The target was elongation factor P from an unclassified Candidatus Omnitrophota bacterium: MSQVTAKELEKKLYIYIEGTPYFVLDVKFASPTARGASTMAKARVRNLLTGTVLDKNFTTSEKFDIADVEKTPVAFLYASGEEYCFMDNTTYEQFSLGAQKLGDQRYYLKEGFETQALKLNGRVISIEFPVYVELAVTETDPALRGATAQGRSLKNAKLETGIEVQVPSYIEAGDIVRVNTETGEVSGRA

The starting design, a 65-residue minibinder: MISIEIKKFNDVDFKDYDVYEIKFRSGGGRTLYVYIPIPPKDNNDRVERVARIVAKIIMKRFKKQ

The two are predicted to dock like this:
């Protein structure tokens, strides 16, 4: 069983904290006080099961088991109800993830989209969502002409995945837009 | 030459799923079978779309080897 102490924490480690697997996003060591004072590790971690980001403090002697996490290439095949079916691209075996586990970014998944899945002890626990995707606009109001440039007005558009977003008024049906999957914001034409 | 054959695989009883066999055969003599359970649906072109996705991924793998 591989272990690290809090003194050995660094970015990009996968560790168990109280039985829950986390990914270490950042670590700072507080060397806080006069001579002989305990150093603390201040770690920002992501819960791999929920996606929640937490800040945690540890004494430098605290120990953590290393989590056995792998990434594997996968493709999104289809959604049916609340289940999203993927294929492992190395084994051609299918697995499903529920909508609640995927969160709101699931609305940006296009059939055939390829990404990485995180596996913990051989079981898929999540997939990586891209920060940006390029999606075609299927419906929106006609582009505005001659508008003068006091701030850009926004309008609704329906994208090829069925989700509705706000787009700049110059966007037309058939355009491909770049969408931030974390915020839903369109940054312009792709 | 690359060929793809899709057929419903009736030798398996998955409750609430139809199982499809995709047979992928490369020009180099390699054959790969992929079995995909798909829930039945009132709009039935999903099988074709899924098979095209799977075929595309398999073709990329064969061409890189």
């Amino acid at each position: 069983m591989s272990q690290v102490t809090a003194k050995e924490l660094e970015k990009k480690l996968y560790i168990y904290i109280e039985g829950t697997p986390y990914f270490v996003l950042d670590v700072k060591f507080a060397s806080p006080t006069a001579r002989g004072a305990s150093t603390m590790a201040k770690a920002r971690v992501r819960n791999l099961l929920t996606g929640t980001v937490l800040d945690k403090n540890f004494t430098t002697s605290e120990k953590f088991d290393i989590a056995d996490v792998e990434k594997t290439p996968v493709a999104f095949l289809y959604a049916s109800g609340e289940e999203y079916c993927f294929m492992d691209n190395t084994t051609y075996e299918q697995f499903s993830l529920g909508a609640q586990k995927l969160g709101d970014q699931r609305y940006y998944l296009k059939e055939g989209f390829e990404t990485q899945a995180l596996k913990l002890n051989g079981r898929v626990i999540s997939i990586e969502f891209p920060v940006y995707v390029e999606l075609a606009v299927t419906e929106t109001d006609p582009a505005l002409r001659g508008a003068t440039a006091q701030g850009r007005s926004l309008k609704n558009a329906k994208l090829e995945t069925g989700i509705e977003v706000q787009v700049p008024s110059y966007i037309e049906a058939g355009d491909i837009v770049r969408v931030n999957t974390e915020t839903g914001e369109v940054s312009g034409r792709a | 030459m690359i060929s793809i054959e899709i057929k419903k695989f009736n030798d398996v009883d998955f409750k609430d799923y139809d199982v499809y066999e995709i047979k992928f055969r490369s020009g180099g003599g390699r054959t790969l079978y992929v079995y995909i359970p798909i829930p039945p649906k009132d709009n039935n072109d999903r099988v074709e779309r899924v098979a095209r996705i799977v075929a595309k991924i398999i073709m990329k793998r064969f061409k890189k080897q």

The site was a patch of target strands and adjoining loops. The binder's third strand laid Leu32 and Val34 against target Tyr92, and Ile36 against target Gln94. Its first helix covered target Leu77, Tyr78, Met87 and Tyr92 with nonpolar side chains, flanked by salt bridges from Arg49 and Lys60 to target Glu111 and Glu114, respectively.

All structures and binding effects here were computed, not measured. Each mutant was made from and compared with the template, the best design so far. Edited residues are always the binder's.

## Mutant 1

With alanine in place of Pro37, leucine in place of Ile57 and lysine in place of Arg61, binding was expected to be far weaker than the template's. No reliable pose emerged. Pro37 had made a backbone hydrogen bond to target Tyr78, Ile57 had rested on target Met87 and Asn89, and Arg61 had hydrogen-bonded to target Tyr92. Disturbing any of these could have contributed.

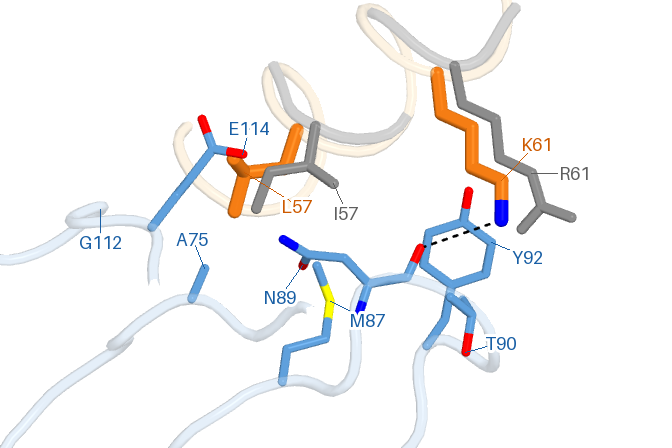
Leucine in place of Ile57 and lysine in place of Arg61, with old side chains gray, new ones orange and target residues, including Met87, Asn89 and Tyr92, blue. The close-ups each come from a single predicted structure, whose polar contacts are dashed; only those that persist from model to model count as bonds in the text.

## Mutant 2

Valine in place of Ile36, leucine in place of Ile57 and valine in place of Ile58 compromised predicted affinity. The shorter Val36 only grazed target Gln94, while Val58 still met target Tyr92. Leu57 kept target Met87 but exchanged Asn89 for Ala75 and Glu114. Binder Ile53 also lost target Leu77, suggesting a less snug helix.

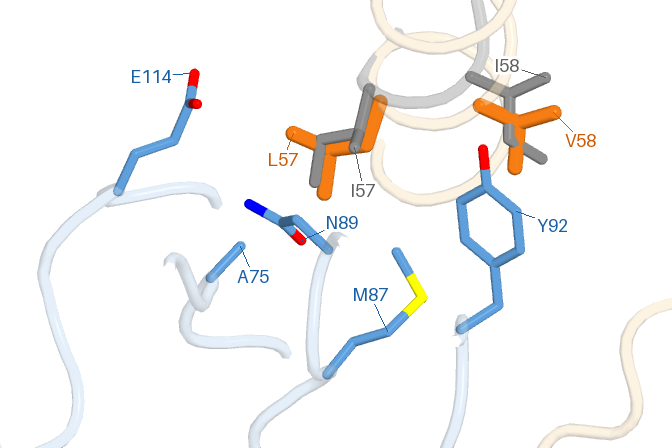
Leucine in place of Ile57 and valine in place of Ile58, near target Ala75, Met87, Tyr92 and Glu114.

## Mutant 3

The sequence containing valine in place of both Ile36 and Ile38 was predicted to bind more tightly, and became the template. Position 36 went from packing against target Gln94 to brushing Tyr78, and position 38 lost its faint contact with that tyrosine. Binder Val34 no longer packed against target Tyr92, and target Tyr78 lost its hydrogen bond with binder Pro37 and its packing with binder Pro39. These changes, mostly losses, did not explain the gain.

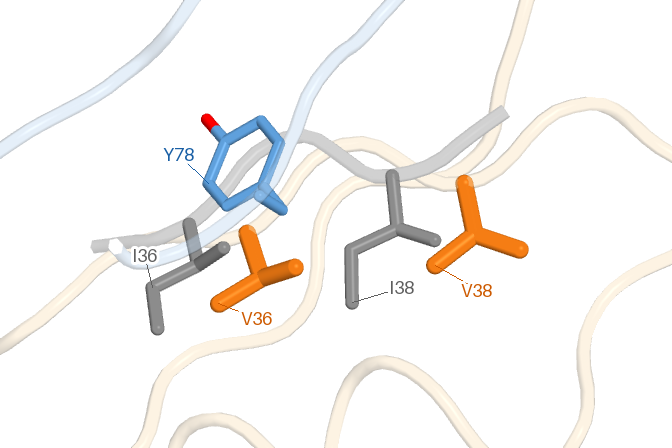
Valine in place of Ile36 and Ile38 near target Tyr78, with the old binder laid onto the new pose.

## Mutant 4

Here glutamine in place of Leu32, tryptophan in place of Arg46 and tyrosine in place of Lys60 sharply lowered predicted binding. The binder could not be placed with confidence. Leu32 had lain against target Tyr92 and Arg46 against target Tyr78, while Lys60 had paired with target Glu114. Uncharged tyrosine cannot keep that salt bridge, one of several possible causes.

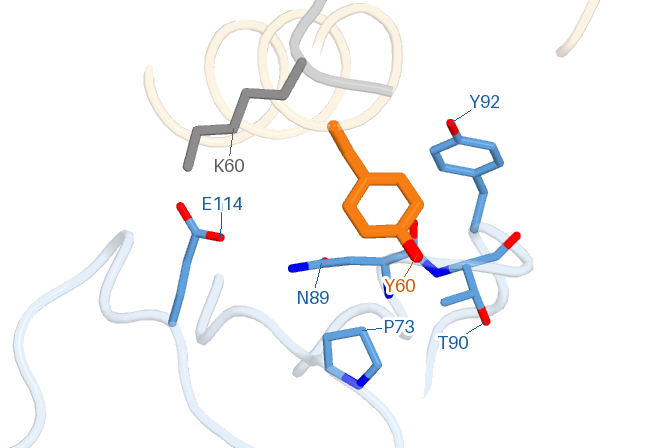
Tyrosine in place of Lys60 near target Asn89 and Glu114, with the mutant laid onto the template's pose.

## Mutant 5

For the mutant with tyrosine in place of Arg46, asparagine in place of Ile53 and arginine in place of Val54, expected binding was much weaker than the template's. It had no dependable pose. Arg46 had met target Tyr78, Ile53 had covered target Leu77, Glu111 and Gly112, and Val54 had sat on target Met87. Burying polar or charged groups against leucine and methionine was probably costly.

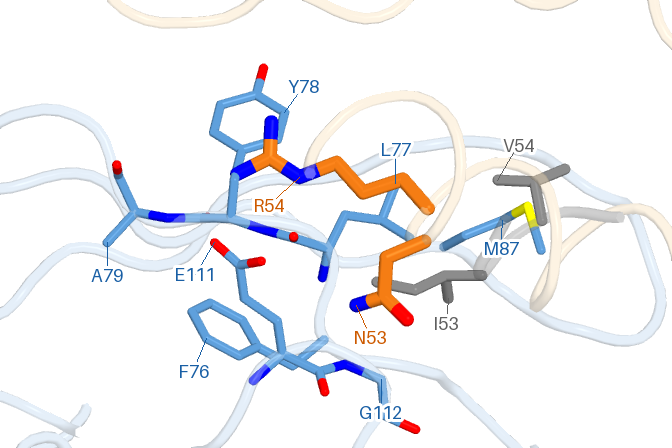
Asparagine in place of Ile53 and arginine in place of Val54, overlaid on the template's pose near target Leu77 and Met87.

## Mutant 6

Tyrosine in place of Leu32, alanine in place of Pro37 and glycine in place of Arg46 severely compromised computed affinity. Position 32 let go of target Tyr92, and position 46 of target Tyr78. Ala37 made a backbone hydrogen bond to target Tyr78 where proline had packed.

Binder Val34 and Pro39 regained their starting contacts, and target Leu77 passed from binder Ile53 to Val54, apparently without making up the loss. Glycine may also have destabilized the helix.

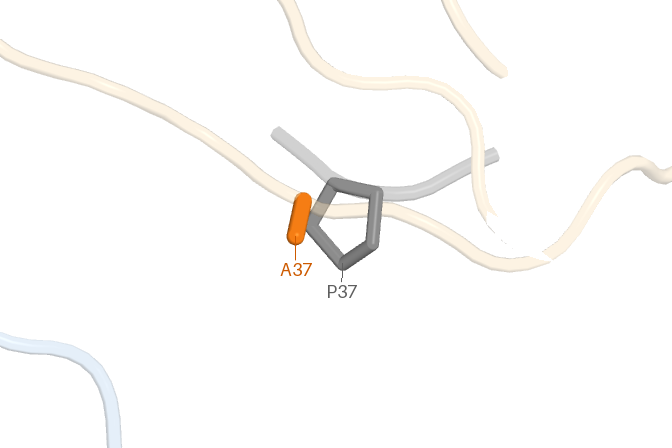
Alanine in place of Pro37, with the old binder laid onto the new pose and no target residue near enough to draw.

## Mutant 7

The sequence containing threonine in place of Tyr35, histidine in place of Ile53 and serine in place of Phe62 was predicted to bind more loosely. His53 kept target Glu111 and Gly112 and hydrogen-bonded to the glutamate's backbone, but lacked isoleucine's contact with target Leu77, which may have mattered more. Position 35 still only skimmed the target, position 62 had no lasting contact before or after, and binder Val36 settled onto target Tyr78.

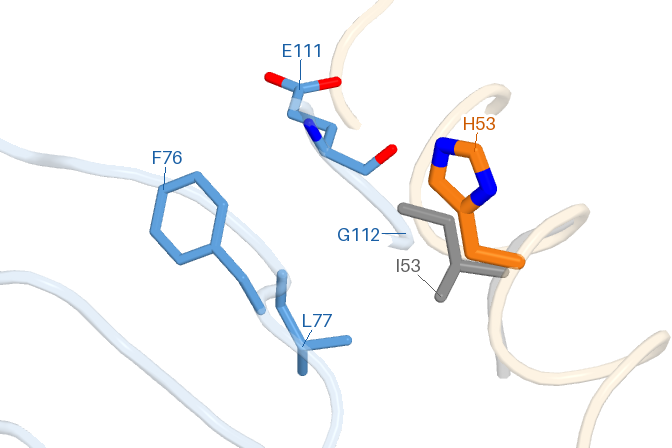
Histidine in place of Ile53, beside target Leu77, Glu111 and Gly112.

## Mutant 8

Here tyrosine in place of Val50 and arginine in place of Lys60 greatly lowered modelled binding. No trustworthy pose was found. Val50 had fitted against target Leu77 and Tyr78, where an aromatic ring may have been too bulky. Arginine retains the charge with which Lys60 had engaged target Glu114, making the tyrosine the likelier cause.

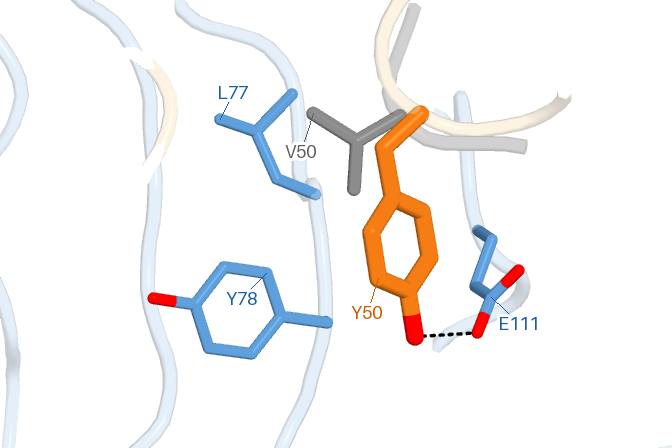
Tyrosine in place of Val50, beside target Leu77, Tyr78 and Glu111.

## Mutant 9

With glutamate in place of Arg46, methionine in place of Arg49 and valine in place of Ile53, binding was expected to be far weaker than the template's. The binder's placement was uncertain. Arg46 had leaned on target Tyr78, Arg49 had paired with target Glu111, and Ile53 had reached target Leu77. Removing two positive charges and adding a negative one plausibly suited the acidic edge of the site poorly.

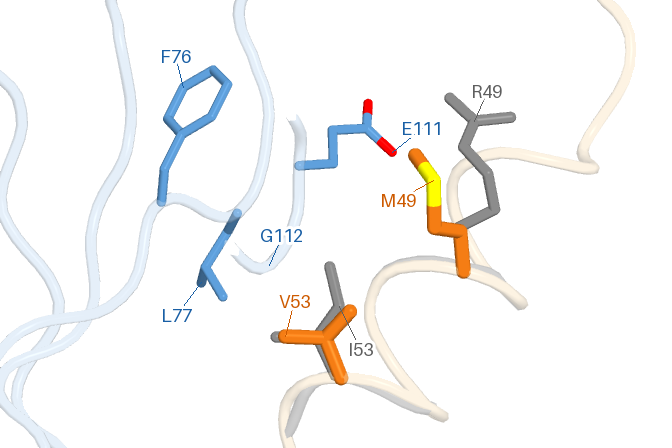
Valine in place of Ile53 and methionine in place of Arg49, overlaid on the template's pose near target Leu77 and Glu111.

## Mutant 10

Isoleucine in place of Val34, lysine in place of Met59 and arginine in place of Lys60 boosted predicted affinity, and all three were carried into the template. Val34 had brushed only target Gln94, whereas the larger Ile34 also lightly touched target Met87 and Tyr92. Arg60 preserved the salt bridge to target Glu114, and neither residue at 59 made a stable target contact. Better filling at 34 may have helped, but no edit was tested alone.

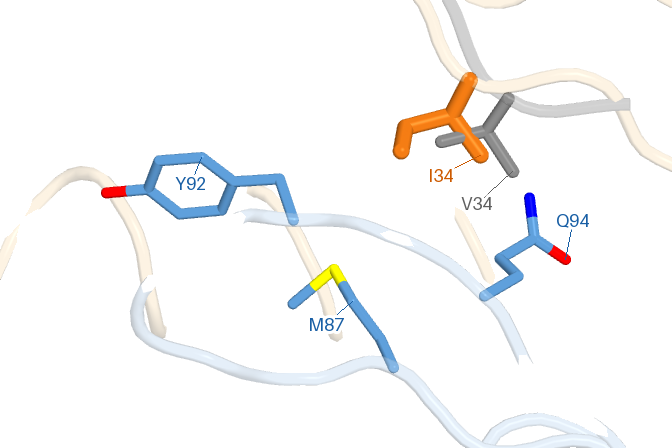
Isoleucine in place of Val34, near target Met87, Tyr92 and Gln94.

## Mutant 11

The sequence containing arginine in place of Leu32, glutamine in place of Ile53 and lysine in place of Arg61 was predicted to bind far more loosely. Gln53 kept target Gly112 but lost Leu77 and Glu111, and binder Arg49 stopped packing against that glutamate. Arg61 had spread across target Asn89, Thr90 and Tyr92, hydrogen-bonding to the Asn89 backbone and to Tyr92. Lys61 bonded only to the backbone of target Thr90.

Arg32 stayed on target Tyr92 and hydrogen-bonded to the backbone of target Thr91, as binder Arg46 now did to that of target Ala79. The lost packing seemed to outweigh these additions.

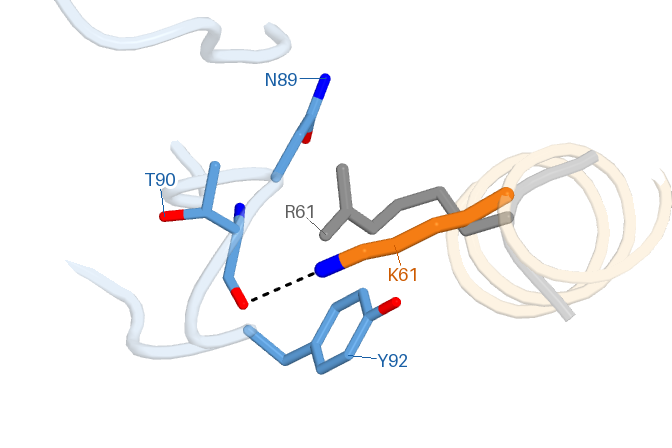
Lysine in place of Arg61, beside target Asn89, Thr90 and Tyr92.

## Mutant 12

Here alanine in place of Pro37 and arginine in place of Lys56 lowered predicted binding. Ala37 traded proline's packing against target Tyr78 for a backbone hydrogen bond. Lys56 had lacked a steady partner, but Arg56 bonded to the backbone of target Gly112 and formed a salt bridge with target Glu114. Binder Arg46 also bonded to the backbone of target Ala79. These gains left the decline unexplained, though proline's packing or rigidity may have been missed.

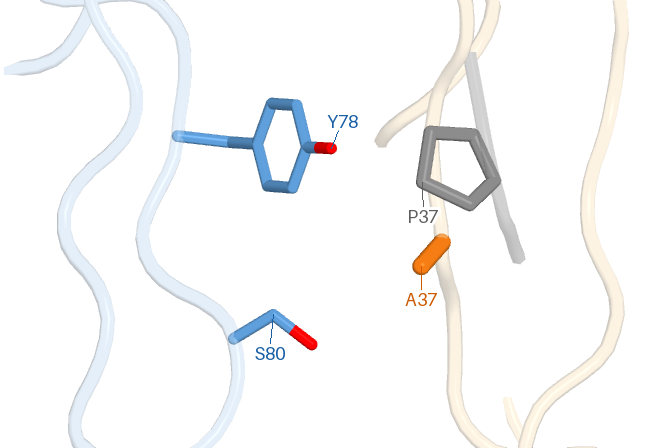
Alanine in place of Pro37, near target Tyr78 and Ser80.

## Mutant 13

For the mutant with alanine in place of Pro37 and glutamate in place of Asn44, expected binding was weaker than the template's. Proline's packing against target Tyr78 gave way to glancing contact with target Tyr78 and Ser80. Loop position 44 had no steady target contact in either form. Binder Arg49 and Ile53 lost packing against target Glu111 and Leu77, respectively, so the effect may have spread to the helix.

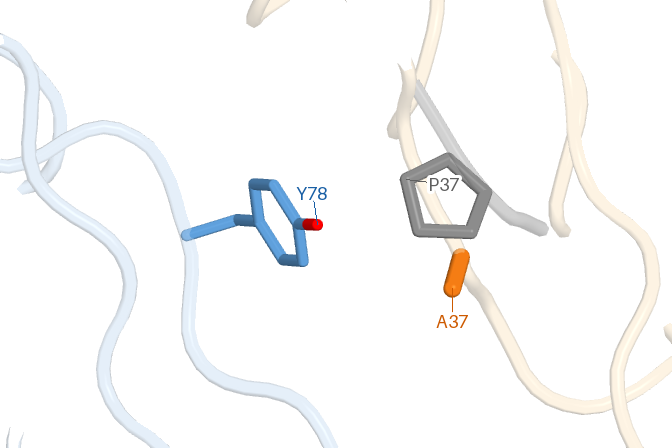
Alanine in place of Pro37, beside target Tyr78.

## Mutant 14

Glutamate in place of Asn44 and leucine in place of Ile57 compromised modelled affinity. Position 44 again stayed out of the interface, and Leu57 met target Met87, Asn89 and Glu114 as isoleucine had. However, binder Ile58 lost its packing against target Tyr92, and binder Arg61 against target Asn89. Leucine's different branching may have shifted its neighbours, though an effect of the added charge could not be excluded.

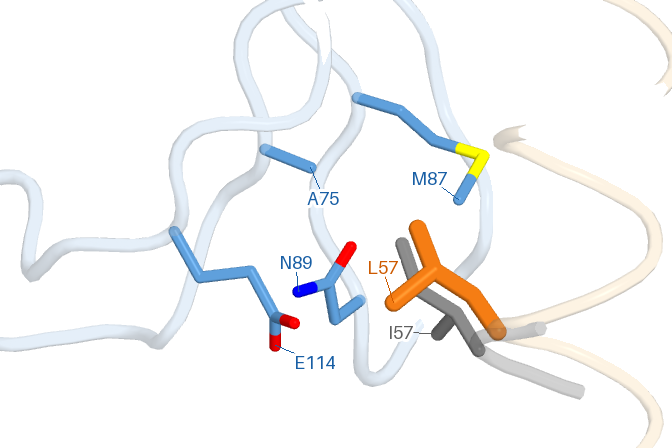
Leucine in place of Ile57, among target Ala75, Met87, Asn89 and Glu114.

## Mutant 15

The sequence containing methionine in place of Arg49, valine in place of Ile53 and lysine in place of Arg61 was predicted to bind more loosely. Met49 still lay against target Glu111 but could not form the salt bridge. Val53 kept only target Gly112, and Lys61 merely grazed target Asn89, Thr90 and Tyr92. A new hydrogen bond from binder Arg46 to the backbone of target Ala79 apparently did not compensate.

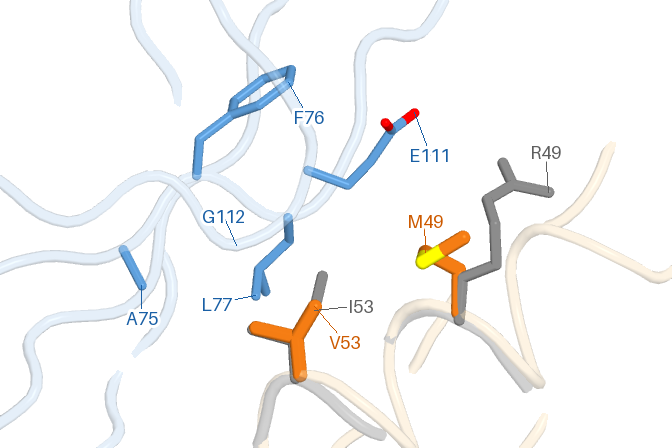
Valine in place of Ile53 and methionine in place of Arg49, near target Leu77, Glu111 and Gly112.

## The final design

Mutant 10 was the best overall, with predicted binding far stronger than the starting design's: MISIEIKKFNDVDFKDYDVYEIKFRSGGGRTLYIYVPVPPKDNNDRVERVARIVAKIIKRRFKKQ

It carried Val36 and Val38 from mutant 3, together with Ile34, Lys59 and Arg60, and its interface was modelled with confidence.

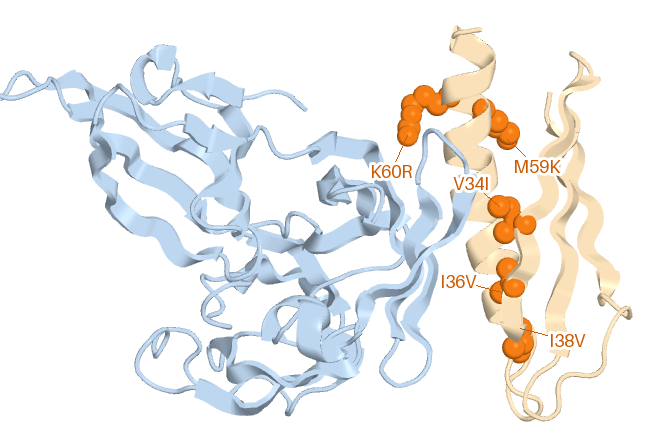
The final complex, with the target pale blue, the binder pale orange and side chains that differ from the start as orange spheres.

## What this target wants

Because edits always came in groups, preferences at single positions are inferences. The predictions favored a binder helix with a closely fitted aliphatic face: Val50 and Ile53 on target Leu77, Val54 and Ile57 on target Met87, and Ile58 on target Tyr92. Around it they favored positive side chains, with Arg49 at target Glu111, arginine or lysine at 60 facing target Glu114, and Arg61, whose flat guanidinium group can both pack and donate hydrogen bonds, across target Asn89, Thr90 and Tyr92.

The favored binder also set Leu32 on target Tyr92 and both Pro37 and Arg46 on target Tyr78, while Tyr35 made a backbone hydrogen bond to target Gln94. Both predicted gains included swaps between valine and isoleucine along the third strand.

The predictions disfavored mutants with polar or shorter residues at binder position 53, bulk at 50, charge at 54, leucine at 57, lysine at 61, alanine at 37, or no positive charge at 49 or 60. Extra hydrogen bonds did not rescue designs that gave up this packing.